Nanobody variants against a bacterial phage-related protein

Target, a phage-related protein from bacteria: MKWSITFYNVNVQQEIRSWPVGIHADFLRLVQLLEEFGMDLRMPHSRAMGKGLFELRCKGSEGIGRAFYCTVKGQNIVILHSFIKKTQETPAKELRTAQKRLKEVKNG

Starting nanobody (VHH): QVQLQESGGGLVQAGGSLRLSCTTSGFTDSFYFMSWFRQAPGEEREFVGDISGSLGIQRYADSVKGRFTISRDNAKNTFYLQMNSLKTEDTAVYYCARPRLGSVYPYLPEGYDPWGQGTQVTVSS

The predicted pose of the binder on its target:
């Protein structure tokens, strides 16, 4: 039984669909792996960020995208937040947004 | 309720051009994506292209890249498909469709609701 993937809200869905073509293609490839492997997906495709937060690591010729996700009951994955990486480091603001949404999704 | 209506189809000779329109109503949320699909007789619906987000990022199927252009006019709540250099294999019913919330794969028709009624494009040789 494969994992089901949803977006936190329509804005996250819109942002990822608007990613540069190569980065978005890599996102789709990685989502297929995530549907198959779920929690077992590891580096270089996914990185654990602690406290149940994970980072999907998308890359294309145009640059780098990051999609934060978590798991919820019943083999469901929620993509919480995304951004196009403009520097080598993840901006603290992006991480804070993902952590806030993680808490909302986990605690209701 | 979001409603979609295509128009602008017709008969055209190969090498010709047509512009299709997709007029939207009841669109009150932040979901600004519109996709074009087509269905030839006896075939499944095929992704043609889309325009997405406030940035207007466009994506096209390889079979139409360079010949078709998607645009939008926010003032008229209308999306356009400009089809140039038409070929007989472009003959199909053309649909506009809006992706469901949570749909991940832009090429899969089952991720879309609602659909327009379709407009016939016939390209003669």

The site combined a target strand (Ile5 to Phe7) with helical surfaces spanning Val10 to Ser18 and His24 to Glu35. The binder's CDR1 and CDR2 loops lay mainly against the polar target residues Gln14, Arg17 and Ser18, while CDR3 reached past target Gln13 to a hydrophobic patch formed by Phe7, Leu28 and Val31. Numbering is sequential along each chain and follows no antibody scheme. All structures and binding outcomes were computed predictions, and none was measured in an assay.

The first mutant was p.Ile57Val+p.Pro106Gln. Binder Ile57 in CDR2 had rested against target Ser18, and Pro106 in CDR3 against target His24 and Leu28. The pair was predicted to weaken binding relative to the starting design. No reliable bound arrangement emerged. Valine shortened one contacting side chain and glutamine replaced a rigid nonpolar ring with a flexible amide, so either could have been responsible.

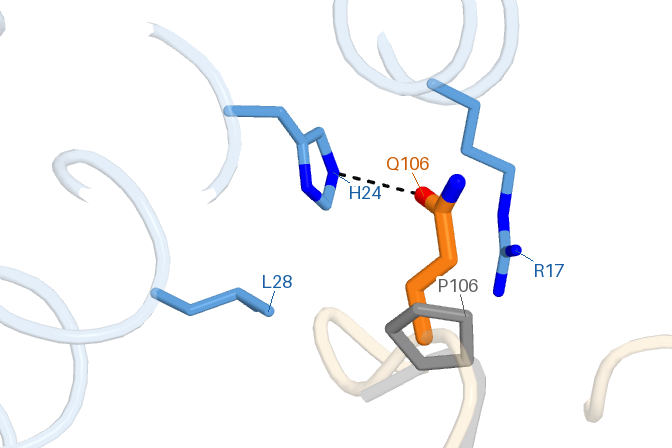
Binder mutation p.Pro106Gln, with the old side chain in gray, the new one in orange, and target Arg17, His24 and Leu28 in blue. Each close-up shows one of several predicted models, with close polar atoms joined by dashes; the text goes by what most predictions agree on, which may be fewer bonds.

In p.Val104Ser, a small hydroxyl side chain replaced the CDR3 valine that had touched target Phe7 and Val31. This was computed to be unfavorable, and the starting design was kept. The mutant could not be placed with confidence. Serine was probably too small or too polar to cover those hydrophobic residues.

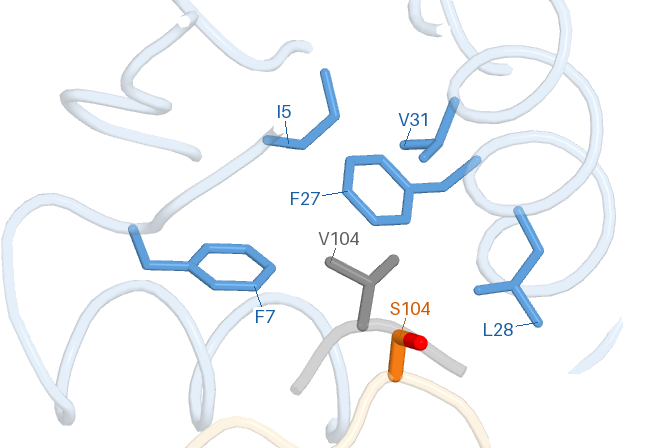
Binder p.Val104Ser beside target Ile5, Phe7, Phe27, Leu28 and Val31.

The mutation p.Tyr105Arg altered a CDR3 tyrosine that had lain along target Leu28, Gln32 and Glu35 and hydrogen bonded to Glu35. It was predicted to be damaging, and the geometry of the complex was uncertain. Arginine could in principle pair with the glutamate, but it may have been a poor substitute for the ring lying on the helix.

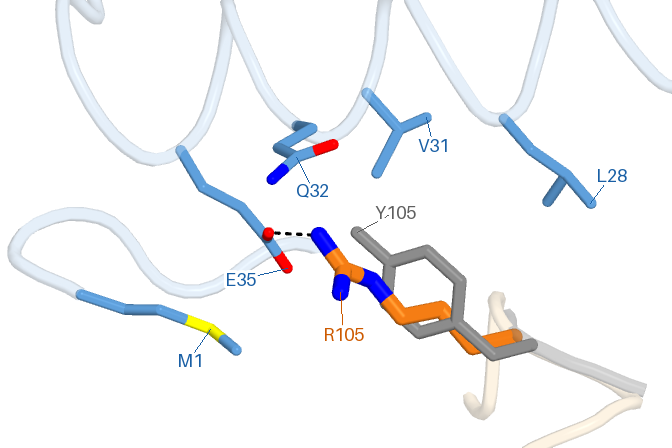
Binder p.Tyr105Arg near target Leu28, Val31, Gln32 and Glu35.

With p.Val104Ala, the binder side chain facing target Phe7 and Val31 was cut back to a methyl group. The prediction was deleterious, with no dependable pose. Since nonpolar alanine also fell short of valine, lost hydrophobic bulk seemed a better common explanation than the polarity of serine.

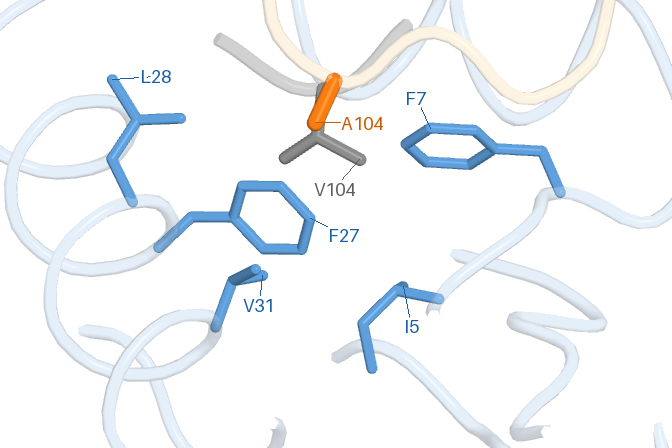
Binder p.Val104Ala with target Ile5, Phe7, Phe27, Leu28 and Val31.

Next, p.Tyr112Met replaced the CDR3 tyrosine that had hydrogen bonded to target Arg17. Binding was predicted to weaken. The new contacts could not be read reliably, but methionine lacks the phenolic hydroxyl, so Arg17 plausibly lost a polar partner.

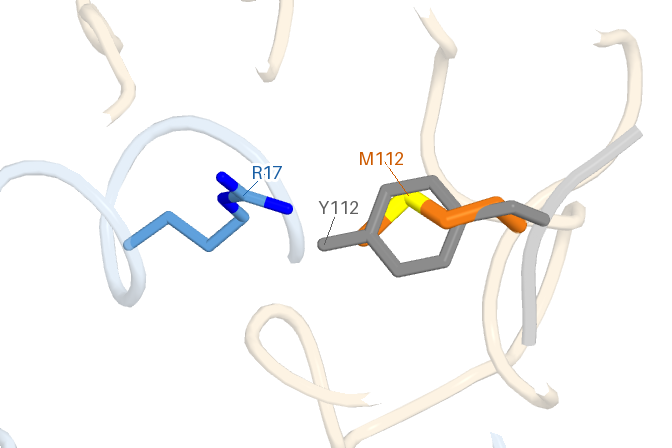
Binder p.Tyr112Met next to target Arg17.

The mutant p.Gly102Tyr added an aromatic side chain to a CDR3 position whose backbone had hydrogen bonded to target Gln13. It was computed to be unfavorable, and its placement on the target remained unresolved. A broad, rigid ring may have been hard to accommodate beside the target strand.

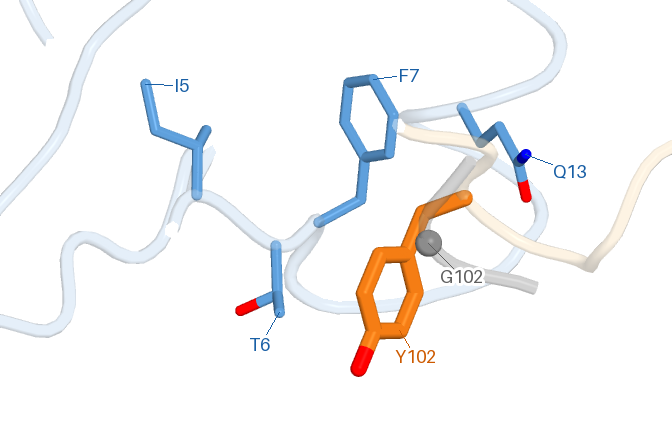
Binder p.Gly102Tyr laid onto the earlier design's pose, with target Ile5, Thr6, Phe7 and Gln13.

In p.Pro106Tyr, tyrosine took the place of the binder proline that had sat against target His24 and Leu28. The substitution was predicted to be deleterious and gave no trustworthy complex. Proline both restricts the backbone and offers a compact nonpolar surface, and either property might have mattered here.

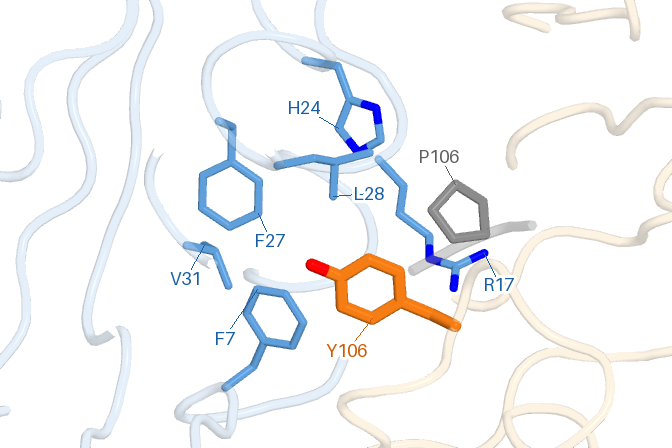
Binder p.Pro106Tyr superimposed on the earlier design's pose, among target Phe7, Arg17, His24, Phe27, Leu28 and Val31.

The mutation p.Tyr105Trp enlarged the binder ring that had contacted target Leu28, Gln32 and Glu35. It was predicted to weaken binding, leaving the starting sequence as the best design so far. No convincing pose was obtained. Aromatic character alone appeared insufficient, perhaps because tryptophan could not reproduce both the fit of tyrosine and its hydrogen bond to Glu35.

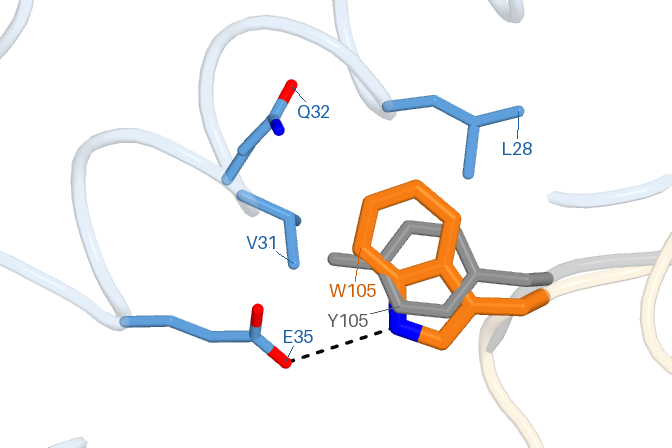
Binder p.Tyr105Trp alongside target Leu28, Val31, Gln32 and Glu35.

In CDR1, p.Phe31Arg replaced a phenylalanine that had only grazed target Gln14. This was predicted to be advantageous and was carried forward. Binder Arg31 hydrogen bonded to target Asn11 and made a backbone hydrogen bond to target Gln14. Elsewhere, binder Tyr32 came against target Val10, and binder Pro106 against target Arg17. A long hydrogen bond donor probably suited this amide-rich stretch of helix better than a barely engaged hydrophobic ring.

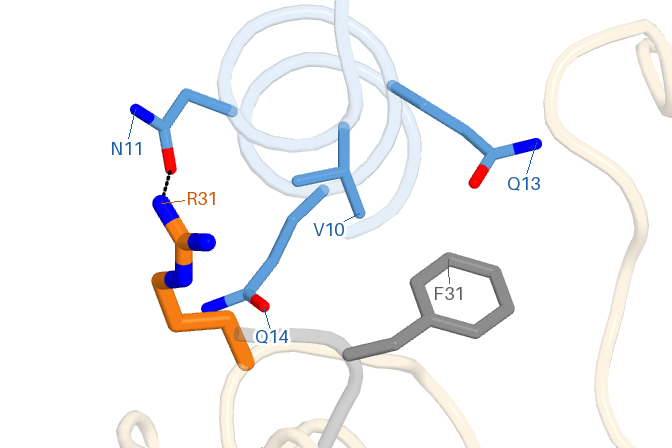
Binder p.Phe31Arg with target Val10, Asn11, Gln13 and Gln14.

On the Arg31 background, p.Gly102Lys changed a glycine that by then made only glancing contact with target Ile5 and Thr6. The mutation was predicted to strengthen binding and joined the best design so far. Lys102 leaned on target Thr6, while binder Pro99 gained contact with target Gln13 and binder Tyr105 with target Val31. The slender, flexible lysine may have fitted along the strand where tyrosine could not, although the two were tried on different backgrounds. No salt bridge appeared to suggest a role for its charge.

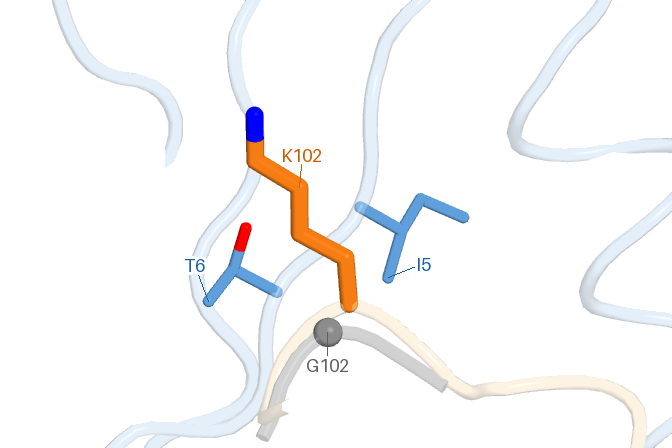
Binder p.Gly102Lys beside target Ile5 and Thr6.

The mutant p.Gly53Ala added a methyl group in CDR2, where the glycine backbone had hydrogen bonded to target Gln14. Compared with the design carrying Arg31 and Lys102, it was computed to be unfavorable. Ala53 kept no persistent contact with the target. The methyl group may have shifted the backbone out of position for that hydrogen bond.

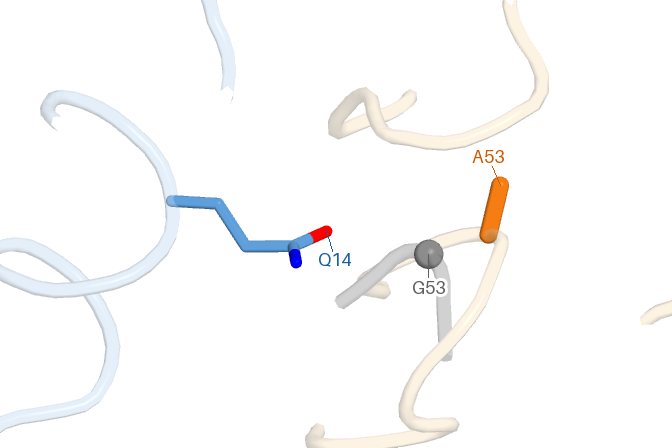
Binder p.Gly53Ala near target Gln14.

With p.Pro106Leu, a larger aliphatic side chain replaced the binder proline then touching target Arg17, His24 and Leu28. The change was predicted to be severely damaging, and the nanobody had no well-defined placement. Because leucine preserved hydrophobicity, the result pointed toward the shape or backbone constraint of proline as the useful feature.

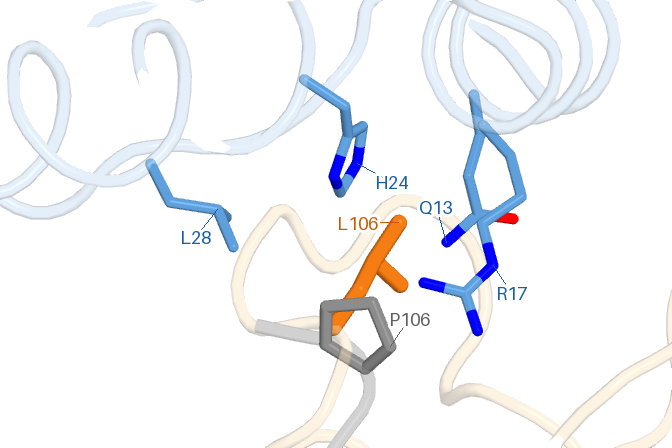
Binder p.Pro106Leu among target Gln13, Arg17, His24 and Leu28.

The double mutant p.Tyr105Arg+p.Pro106Tyr changed adjacent CDR3 residues. Tyr105 had covered target Leu28, Val31, Gln32 and Glu35, with a hydrogen bond to Glu35, and Pro106 had met target Arg17, His24 and Leu28. Together the mutations were predicted to weaken binding greatly. Arg105 formed a salt bridge with Glu35 but gave up the tyrosine's packing. Tyr106 touched target Phe7, Arg17, His24 and Leu28 and hydrogen bonded to His24, and binder Arg59 added contacts with target His24 and the backbone of Trp19. Meanwhile binder Pro99 lost target Gln13 and Arg17, and a backbone hydrogen bond with target Phe7 passed from binder Leu101 to Lys102. The loop seemed to have shifted at a cost that the new contacts did not repay, though neither mutation's share could be separated.

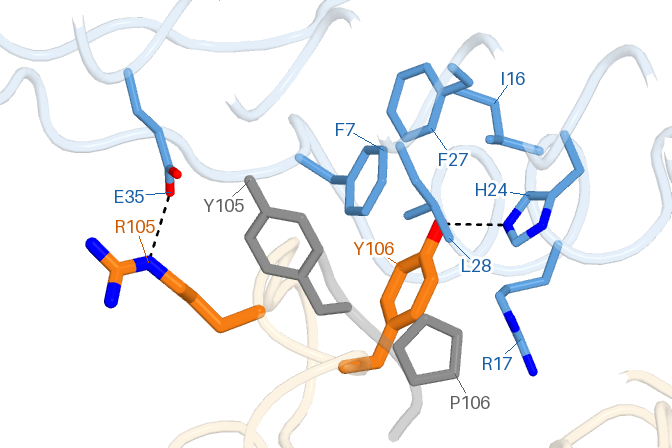
Binder p.Tyr105Arg+p.Pro106Tyr with target Phe7, Ile16, Arg17, His24, Phe27, Leu28 and Glu35.

In p.Tyr32Trp, a bulkier ring replaced the CDR1 tyrosine resting on target Val10. The predicted effect was deleterious. Trp32 no longer lay against Val10 and only brushed target Gln14, which suggested that the indole could not settle where the smaller ring had.

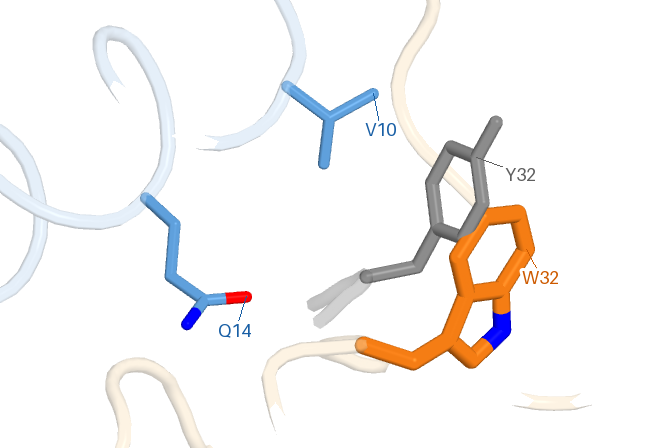
Binder p.Tyr32Trp near target Val10 and Gln14.

The pair p.Lys102Ser+p.Tyr112Trp altered the binder lysine touching target Thr6 and the tyrosine hydrogen bonded to target Arg17. It was computed to be strongly unfavorable, and no credible pose resulted. Serine lacked the reach of lysine and tryptophan the hydroxyl of tyrosine, so either loss, or both, could have contributed.

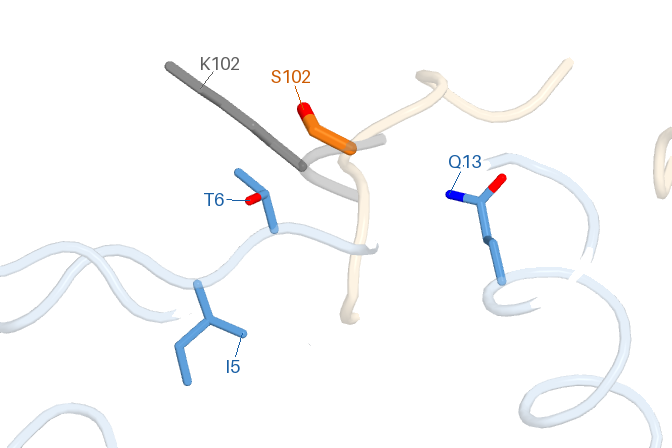
Binder p.Lys102Ser beside target Ile5, Thr6 and Gln13.

The mutant p.Asp29Phe+p.Leu55Gly changed Asp29 in CDR1, which had no stable target contact, and Leu55 in CDR2, which had lightly brushed target Gln14 and Ser18. The combination was predicted to be beneficial, and both mutations were kept. Neither new residue made a lasting contact with the target. Binder Phe33 exchanged its packing against target Gln14 for a backbone hydrogen bond, and binder Lys102 took over from Leu101 in pairing with the backbone of target Phe7. Binder Val104 gained contact with target Thr6, while binder Pro99 lost target Gln13. Direct contacts did not explain the result, and any indirect effect on loop shape could not be assigned to one mutation.

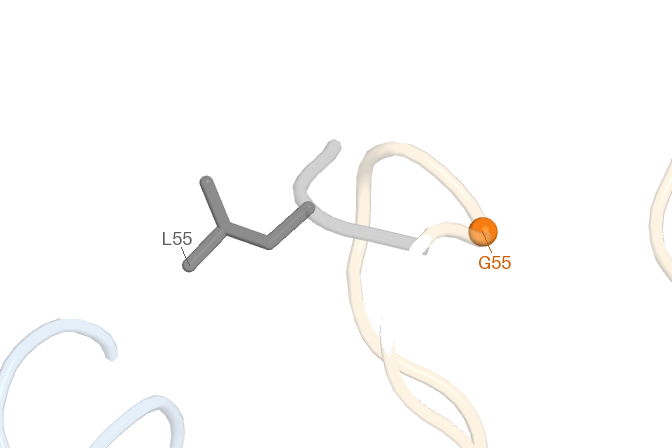
Binder p.Leu55Gly, with the earlier binder laid onto this mutant's pose and no target residue close enough to draw.

In CDR1, p.Phe33Glu replaced a phenylalanine that had lain against target Arg17 and Ser18 while its backbone hydrogen bonded to target Gln14. This was predicted to be highly deleterious, and the complex could not be modelled with confidence. Although glutamate offered a charge opposite to that of Arg17, a flat ring against the arginine was probably worth more at this position.

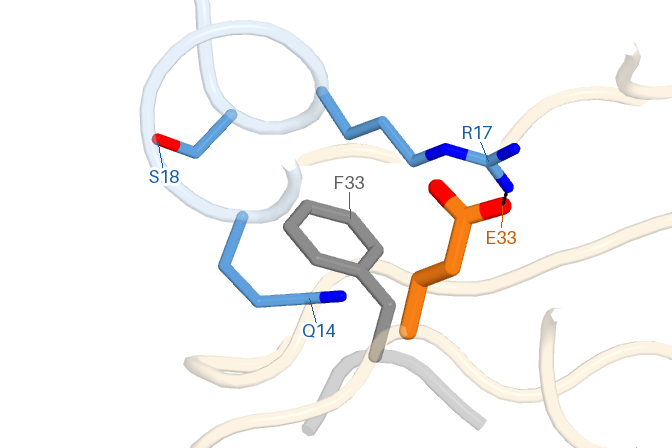
Binder p.Phe33Glu with target Gln14, Arg17 and Ser18.

The best design overall was p.Asp29Phe+p.Phe31Arg+p.Leu55Gly+p.Gly102Lys. It was computed to be far more favorable than the starting nanobody, and its interface was predicted with confidence.

Final nanobody: QVQLQESGGGLVQAGGSLRLSCTTSGFTFSRYFMSWFRQAPGEEREFVGDISGSGGIQRYADSVKGRFTISRDNAKNTFYLQMNSLKTEDTAVYYCARPRLKSVYPYLPEGYDPWGQGTQVTVSS

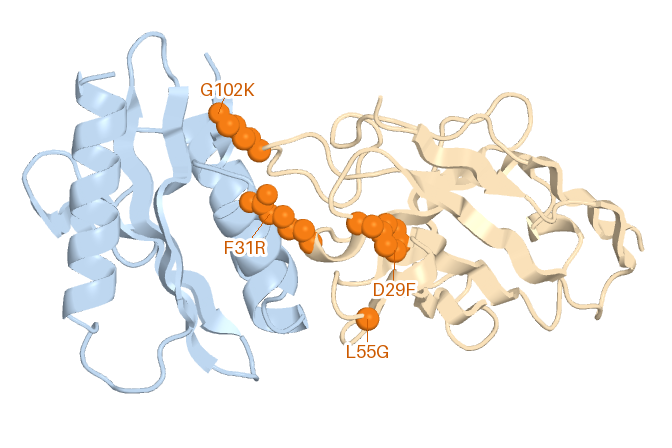
The whole final complex, with the target in pale blue, the binder in pale orange and the side chains that differ from the start as orange spheres.

Against this target, the predictions favored a CDR3 that kept Val104 by the target strand at Phe7, Tyr105 hydrogen bonded to target Glu35, and a compact Pro106 on target His24 and Leu28. They also favored surrounding target Arg17 with the ring of binder Phe33 and the hydroxyl of binder Tyr112. Binder Arg59 and Pro99 met the same arginine, and the backbones of binder Arg100 and Ser103 bonded to target Gln13, but those positions were not varied. The individually supported gains came from arginine at binder position 31, facing target Asn11, and lysine at position 102, along the target strand. Phe29 and Gly55 were supported only as a pair.

The predictions argued against shrinking binder Val104, replacing Pro106, or putting tryptophan at 32 or 105, methionine at 112, tyrosine at 102 or alanine at 53. They also disfavored trading an engaged aromatic ring at binder position 33 or 105 for a charged side chain, even with an opposite target charge close by.